Reshaping a nanobody against UPF0102 protein A2583_01125

The starting design is a nanobody that sits against a helix of UPF0102 protein A2583_01125, from unclassified Bdellovibrionales, with its CDR2 reaching onto a nearby strand. Nothing here is measured: the structures and all effects on binding are computed.

Target: MESQELPETRQELGRRIEDAALELLLSSGNYKLLRRNYRCKTGEIDLICEEVRGDAALELVFIEVRARTAGGWVDGVESVGPVKQSRLRRAAQRFLMTYRGHALEVRFDVLAWDGRVWTHLRDAWCGDDCSF

Starting nanobody: QVQLAETGGGLVQPGGARTLSCAASESVFPITIMGWYRQAPGKPRELVAEILYAGYTFYGDSLKGRFTISRDNAANTVNLQMNNLAPEDTALYYCNAVVDVGGDDEDYWGQGTQVTVSS

In silico complex, binder last:
């Protein structure tokens, strides 16, 4: 739909982009949302989901949603440096203290919007072949 | 408050294997993350592996498959099995423990144990 005339705040735009990211994930039929905007002292996680792909391996997926709408296209995944990776792992650990599901594996993904297309980088920085 | 005792370092031939072990003293607060970092001369300290209380693991770049981390929560110990060692793995290896103190993370570090892979 058309929102071109309305002056959205950065917070409102961020929520719309996050909503669209979630809709994209859920449309695959493979994801179940557990939590949005999880916050703790050490950090925050945009989306926390469970994923089951056809061979029944249940994974817990911590997702960072990124968007670049000003200044043109930048790779939607900026390199996640060691400090940010550590903060995200610590936030994930705190979530896991209360997790009661059945996932045996965890991973971190980035879902990036460039203004035209979504890019979904699975396991984006754990194991860390991320030379963006 | 938490003290970390590292063992298992030493001189190793290329292609060899080593297991590092680290024992944490008892803690009133939960030790939520244990792991290993390393620092080679002239390089920044880098993550080797971390293991969460529930057993989920994370590895530094290119180390998965060669290195395996495990922990024993009852004994407060963490082990790092290192296989197919190369001179590039020469470093001072530090044990790390993260303790949850009222919602804050407190880091504790060992003194380090040297692994030297002869060229």

Residues are numbered sequentially along each chain. In CDR1, Thr32 rests on target Gln93, and Ile33 on target Arg90 and Gln93. In CDR2, Glu50 pairs with target Arg89 and Leu52 touches Gln93, while Tyr56 and Phe58 cover a hydrophobic patch of target Leu96, Val106 and Phe108. CDR3 is acidic: Asp100, Asp104, Asp105 and Asp107 between them form salt bridges with target Lys41, Arg90 and Arg94. Each trial alters the working design, the best one so far.

Problem: What does L52F+D104E, in CDR2 and CDR3, do to the starting design?

Solution: Computed binding goes up, and this becomes the working design. Leu52 touches only target Gln93, whereas Phe52 also reaches Arg89, Ala92 and Leu96. Glu104 keeps the salt bridge to target Lys41. Broader coverage of the helix may explain the gain, though neither change is tested alone.

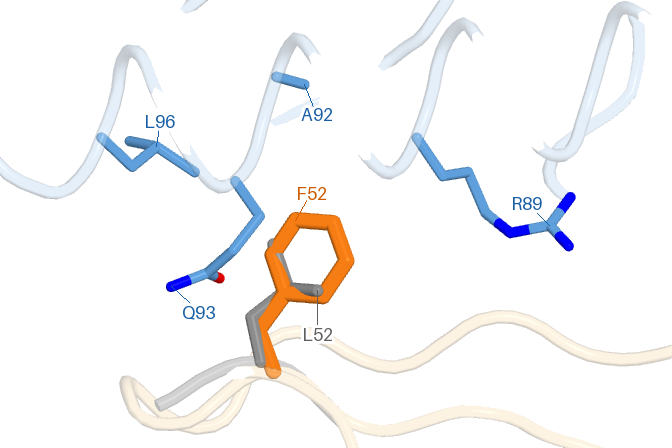
L52F, with the old side chain gray, the new one orange and target Arg89, Ala92, Gln93 and Leu96 blue. The close-ups each come from a single predicted structure, whose polar contacts are dashed; the text goes by what most predictions agree on, which may be fewer bonds.

Problem: How does G103D+E104D fare in CDR3?

Solution: The calculation disfavors it. Gly103 makes a backbone hydrogen bond to target Arg94, which Asp103 only grazes. Asp104 takes over that bond but lacks the salt bridge to target Lys41, and binder Asp105 loses its bridge to Arg90. Acid placement seems to matter more than total charge.

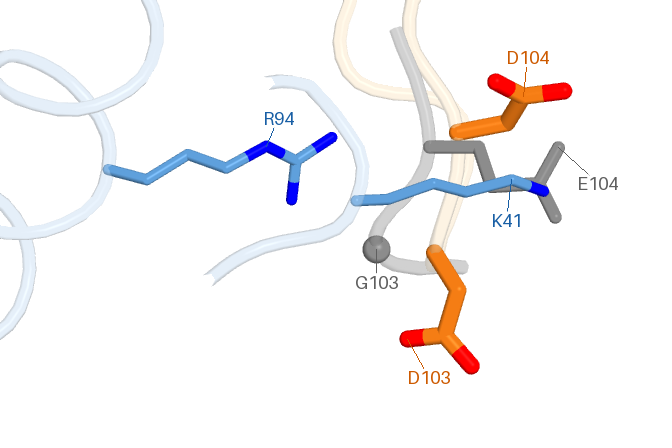
G103D+E104D beside target Lys41 and Arg94.

Problem: What follows from T32S+I33N+Y56L, across CDR1 and CDR2?

Solution: Predicted affinity decreases sharply. The changes alter the residues lying on target Arg90 and Gln93 and remove the ring covering Leu96, Glu105 and Val106. Lost packing is a plausible cause, but the variant cannot be placed reliably, so its contacts are unknown.

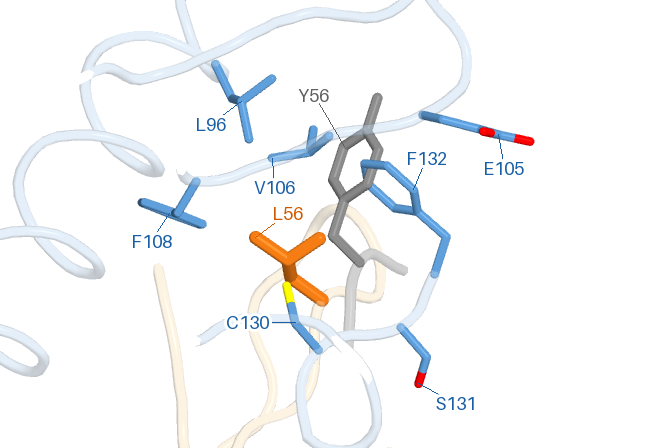
Y56L near target Leu96, Glu105 and Val106.

Problem: What happens when V98Y+D105F puts aromatic rings into CDR3?

Solution: The modelled interface deteriorates badly. Tyr98 lies on target Arg90, as the valine does. Phe105 leans on target Arg94, giving up the aspartate's contact with Thr42 and its salt bridges to Arg90 and Arg94. Lost charge pairing, extra bulk at position 98 or both could be responsible.

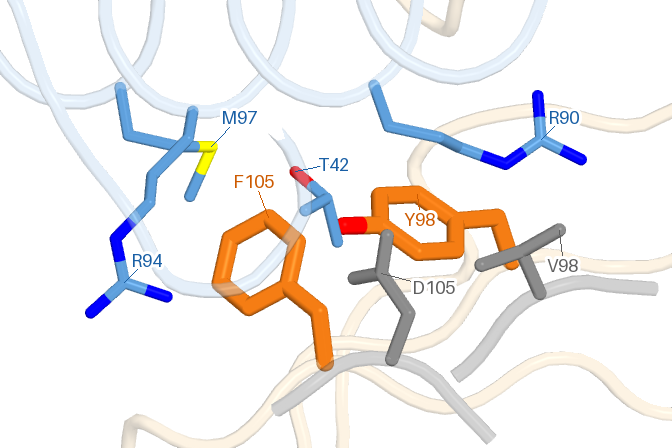
V98Y+D105F with target Thr42, Arg90, Arg94 and Met97.

Problem: What about T32E+Y56F, adding an acid to CDR1 and removing a hydroxyl from CDR2?

Solution: Computed binding is about level, and the working design stays. Glu32 still touches target Gln93 and adds a salt bridge to Arg94. Phe56 keeps the tyrosine's packing on target Leu96, Glu105 and Val106, suggesting that the ring does much of the work. The contacts do not explain why the new bridge brings no net gain.

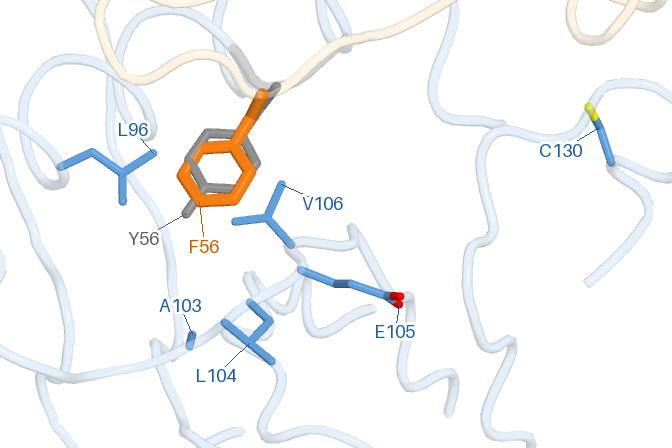
Y56F among target Leu96, Ala103, Glu105 and Val106.

Problem: How does CDR2 respond to F52L+Y59I?

Solution: The variant is predicted to bind more weakly. The pose shifts, and Leu52 keeps target Gln93 but loses Arg89, Ala92 and Leu96. Binder position 59 has no lasting contact with either side chain. Reduced helix coverage is a likely contributor, though Y59I could act indirectly.

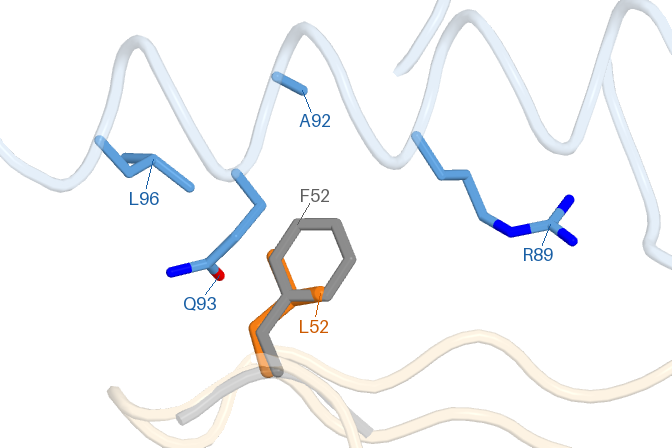
F52L against target Arg89, Ala92, Gln93 and Leu96.

Problem: Where does F58I+Y59F+G103L, in CDR2 and CDR3, lead?

Solution: Computed binding goes far down, and no dependable pose emerges. In the working design, Phe58 lies against target Arg89, Val106 and Phe108, Gly103 bonds to target Arg94, and Tyr59 has no steady partner. Isoleucine may fill the ring's place poorly, and leucine may restrict a loop that needs glycine's flexibility.

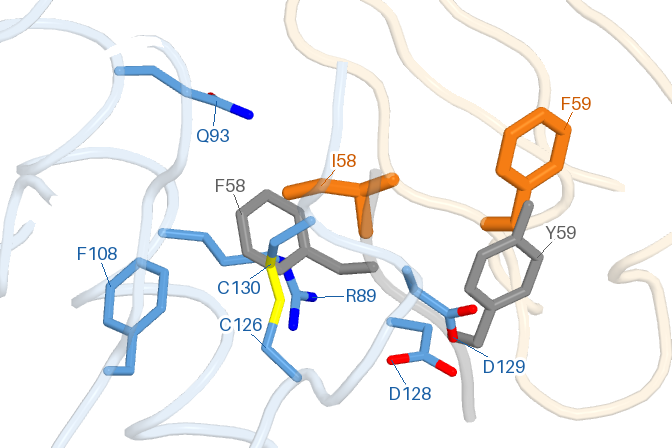
F58I+Y59F near target Arg89, Gln93 and Phe108.

Problem: What is the effect of F58K+D105E, a base in CDR2 and a longer acid in CDR3?

Solution: It is strongly disfavored by the calculation, with the binder's placement uncertain. Lys58 would bring positive charge beside target Arg89 and the hydrophobic Val106 and Phe108, probably a poor match. Glu105 keeps the charge that pairs with target Arg90 and Arg94, but its reach differs.

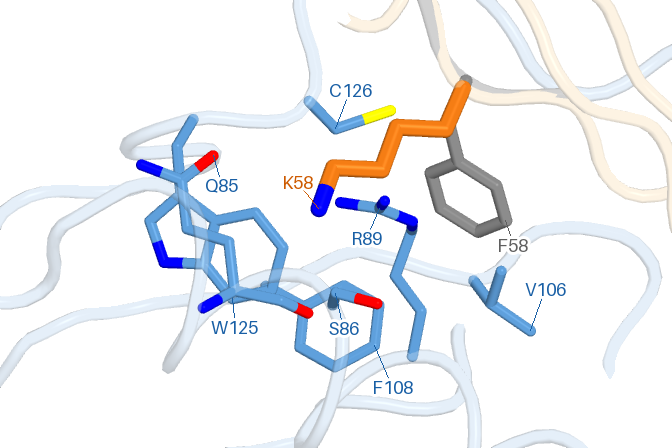
F58K, overlaid on the earlier pose, with target Arg89, Val106 and Phe108.

Problem: What does G103W+E104Q do in CDR3?

Solution: Predicted affinity decreases. Position 103 loses its backbone bond to target Arg94, and neutral Gln104 cannot form the salt bridge to target Lys41. Both new residues merely brush that lysine, so the large tryptophan appears to offer little in return.

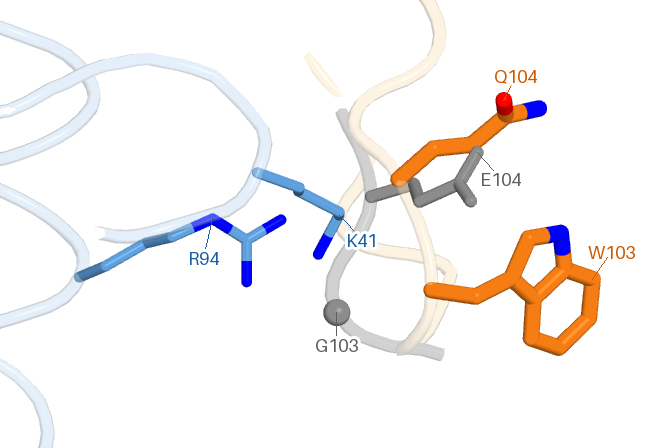
G103W+E104Q next to target Lys41 and Arg94.

Problem: How does T32S+F52T+Y56M play out in CDR1 and CDR2?

Solution: This design is predicted to bind much more weakly, and its pose is unresolved. The changes trim a residue touching target Gln93 and remove both rings that meet Leu96. Short threonine and flexible methionine together may cover too little of the hydrophobic patch.

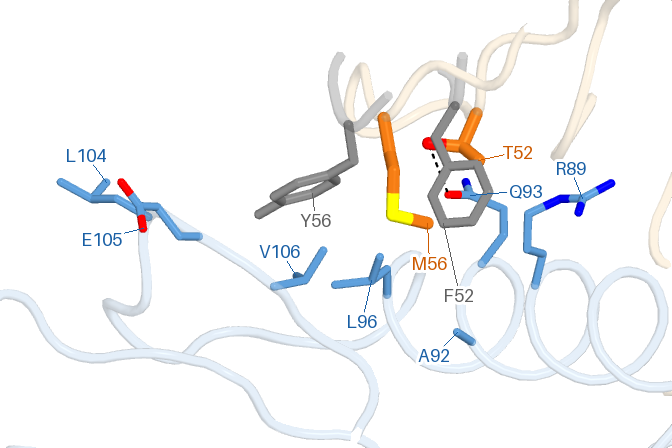
F52T+Y56M with target Gln93, Leu96 and Val106.

Problem: What comes of F52N+F58Q+D100Q, which places amides in CDR2 and CDR3?

Solution: The modelled interface deteriorates severely, leaving no trustworthy contacts to read. Polar amides are costly to bury and probably suit target Leu96, Val106 and Phe108 less well than the phenylalanines do. Gln100 also lacks the charge that pairs Asp100 with target Arg94.

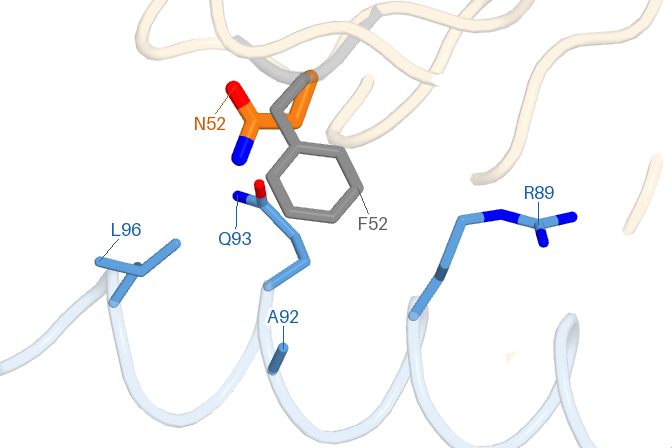
F52N, overlaid on the earlier pose, with target Arg89, Ala92, Gln93 and Leu96.

Problem: How does the design take G55Q+V98W+D107K, in CDR2 and CDR3?

Solution: Computed binding goes down steeply, without a settled pose. Gly55 has no regular contact, but Val98 rests on target Arg90 and Asp107 forms a salt bridge with it. Tryptophan could crowd that arginine, and lysine could repel it.

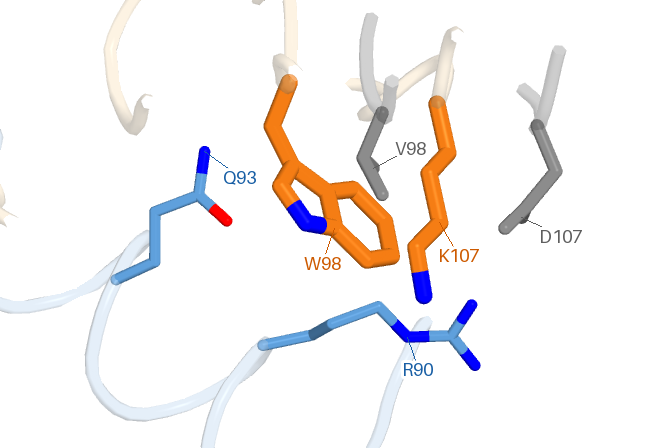
V98W+D107K beside target Arg90 and Gln93.

Problem: What if F52L+F58L exchanges CDR2 rings for leucines?

Solution: Predicted affinity decreases greatly, and the binder's position becomes unclear. The phenylalanines span target Arg89, Ala92, Gln93, Leu96, Val106 and Phe108. The loss exceeds that of F52L+Y59I, which suggests that position 58 needs a ring's size or flatness as well as hydrophobicity.

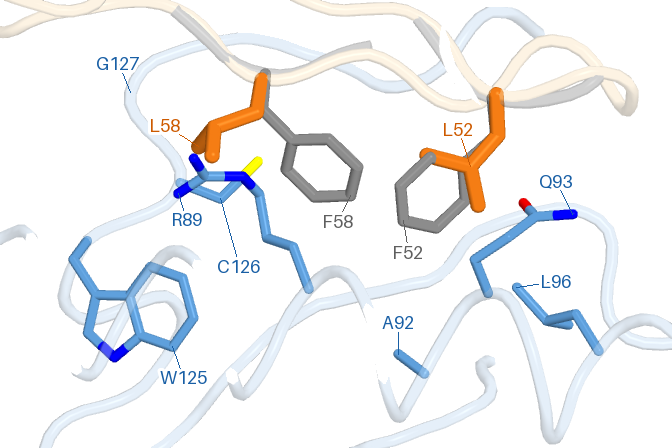
F52L+F58L, overlaid on the earlier pose, with target Arg89, Ala92, Gln93 and Leu96.

Problem: What results from I33W+Y53W+V98S, one change in each CDR?

Solution: The calculation heavily disfavors it and gives no credible pose. Ile33 and Val98 both lie against target Arg90, while Tyr53 only skims target Gln93. Tryptophan may be too large at position 33, or serine too small at 98, but the effects cannot be separated.

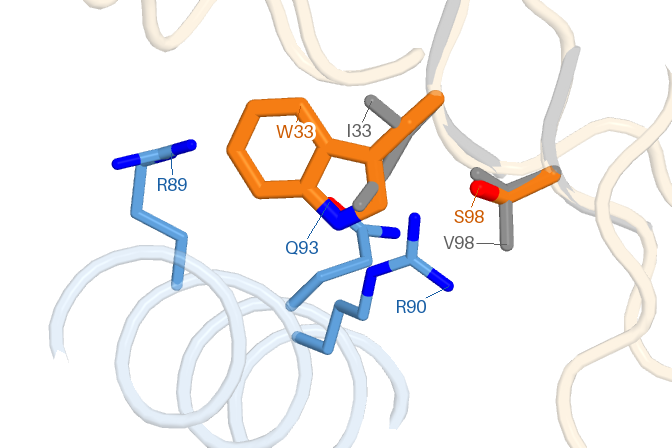
I33W+V98S, overlaid on the earlier pose, with target Arg89, Arg90 and Gln93.

Problem: How does F52M+T57I+E106V fare in CDR2 and CDR3?

Solution: The modelled interface improves, and all three changes enter the working design. Met52 keeps target Gln93 and Leu96 but gives up Arg89 and Ala92. Ile57 gains a glancing contact with target Val106, and the binder's own position 106 still has no steady partner.

The pose also shifts. Framework Tyr37 now hydrogen-bonds to target Arg89 and Arg90, and framework Leu47 rests on Arg89. Binder Thr32, Ile33 and Tyr56 let go of target Gln93, Arg90 and Glu105, respectively. The gain may come from this new seating, which cannot be traced to any single change.

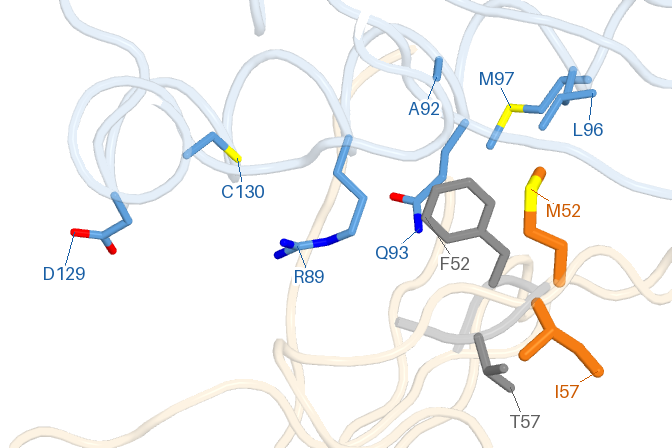
F52M+T57I near target Arg89, Gln93, Leu96 and Met97.

Problem: What does Y56D+G103L+D107G do in CDR2 and CDR3?

Solution: The variant is predicted to bind far more weakly, with no reliable placement. Tyr56 now nestles among target Leu96, Tyr99, Leu104 and Val106 and bonds to the Ala103 backbone, a setting unlikely to suit aspartate. The other changes put the backbone bond to target Arg94 at risk and remove an acid paired with Arg90.

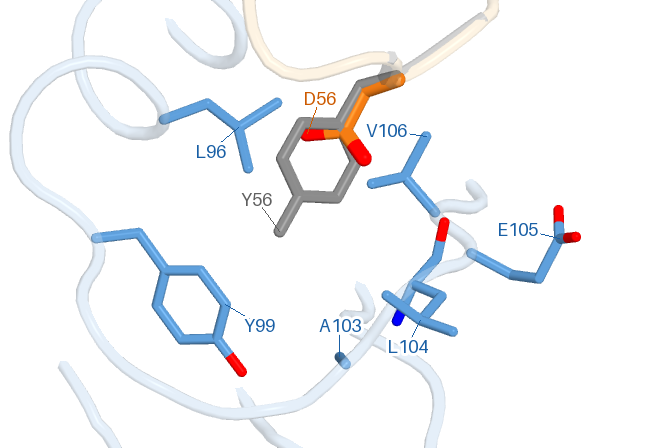
Y56D, overlaid on the earlier pose, with target Leu96, Tyr99, Leu104 and Val106.

Problem: What happens with Y56W+G103L, which enlarges residues in CDR2 and CDR3?

Solution: Computed binding goes down markedly. Trp56 keeps target Leu96, Leu104 and Val106 and trades Tyr99 for Glu105 and Phe132. Leu103 loses the backbone bond to target Arg94 and hardly reaches Lys41, while binder Glu104 loses its packing and salt bridge there. A disturbed CDR3 is a plausible cause, though the tryptophan may contribute.

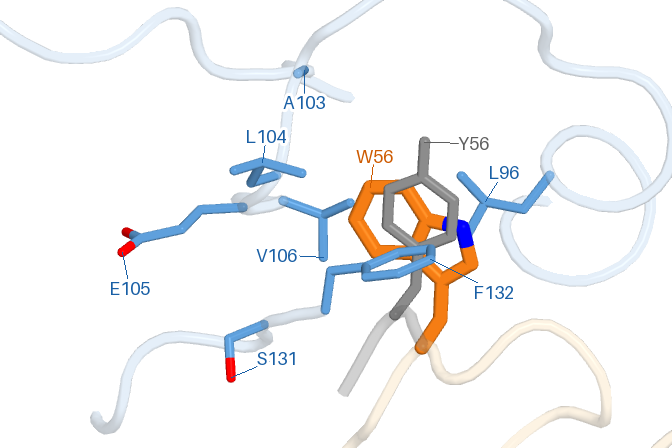
Y56W among target Leu96, Leu104, Glu105, Val106 and Phe132.

Problem: How does CDR3 respond when D105F+D107S replaces two acids?

Solution: Predicted affinity is essentially unchanged, and the working design stays. Asp105's salt bridge to target Arg94 and Asp107's to Arg90 disappear, and Ser107 finds no lasting partner. However, Phe105 spreads over target Arg90, Gln93, Arg94 and Met97, and binder Asp100 gains contact with Met97. Packing seems to offset the lost bridges. The same phenylalanine fares much worse in V98Y+D105F, but both the companion change and the underlying design differ.

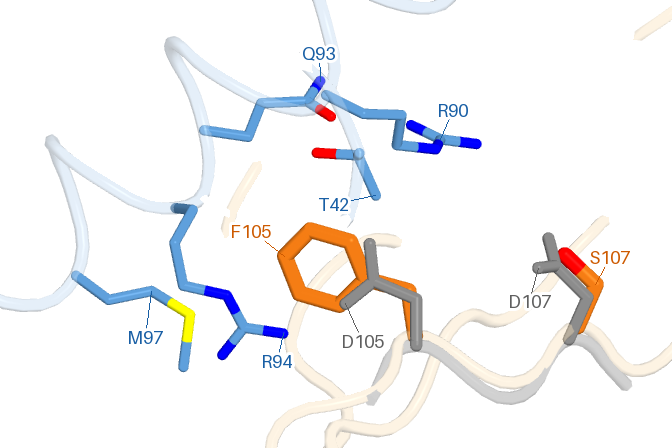
D105F+D107S with target Arg90, Gln93, Arg94 and Met97.

The best design overall carries L52M+T57I+D104E+E106V relative to the start. It is predicted to bind far more tightly than the starting nanobody, with moderate confidence in the modelled interface.

Final nanobody: QVQLAETGGGLVQPGGARTLSCAASESVFPITIMGWYRQAPGKPRELVAEIMYAGYIFYGDSLKGRFTISRDNAANTVNLQMNNLAPEDTALYYCNAVVDVGGEDVDYWGQGTQVTVSS

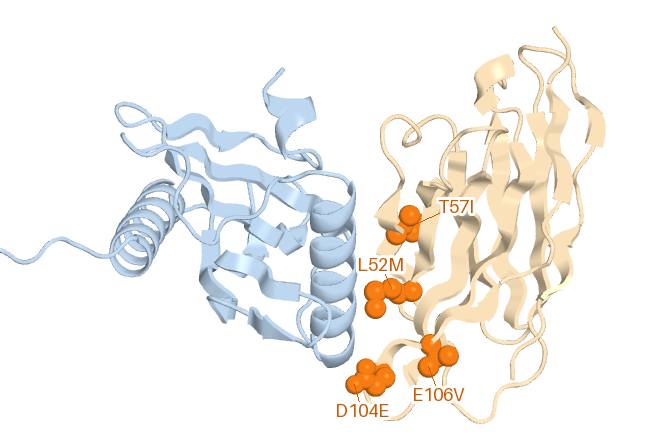
The final complex, with the target pale blue, the binder pale orange and side chains that differ from the start as orange spheres.

The predictions favor a binder that covers the target's hydrophobic patch with CDR2. Binder Phe58 and Tyr56 lie at its center, and phenylalanine appears tolerable at 56. Position 52 does best with methionine or phenylalanine reaching target Gln93 and Leu96. Every variant that removes the ring at 56 or 58 is strongly disfavored, although each carries other changes too.

Around that patch, the predictions favor well-placed acids: binder Glu50 for target Arg89 and Arg90, Asp100 for target Arg94, and Glu104 for target Lys41. Framework Tyr37 and Leu47 add support at Arg89. Binder Asp105 and Asp107 also pair with arginines, though in the final design packing can apparently stand in for them. Gly103 is best kept, since every variant replacing it is disfavored. The combined trials also argue against short polar residues at 52, large rings at 98 and positive charge facing the target's arginines.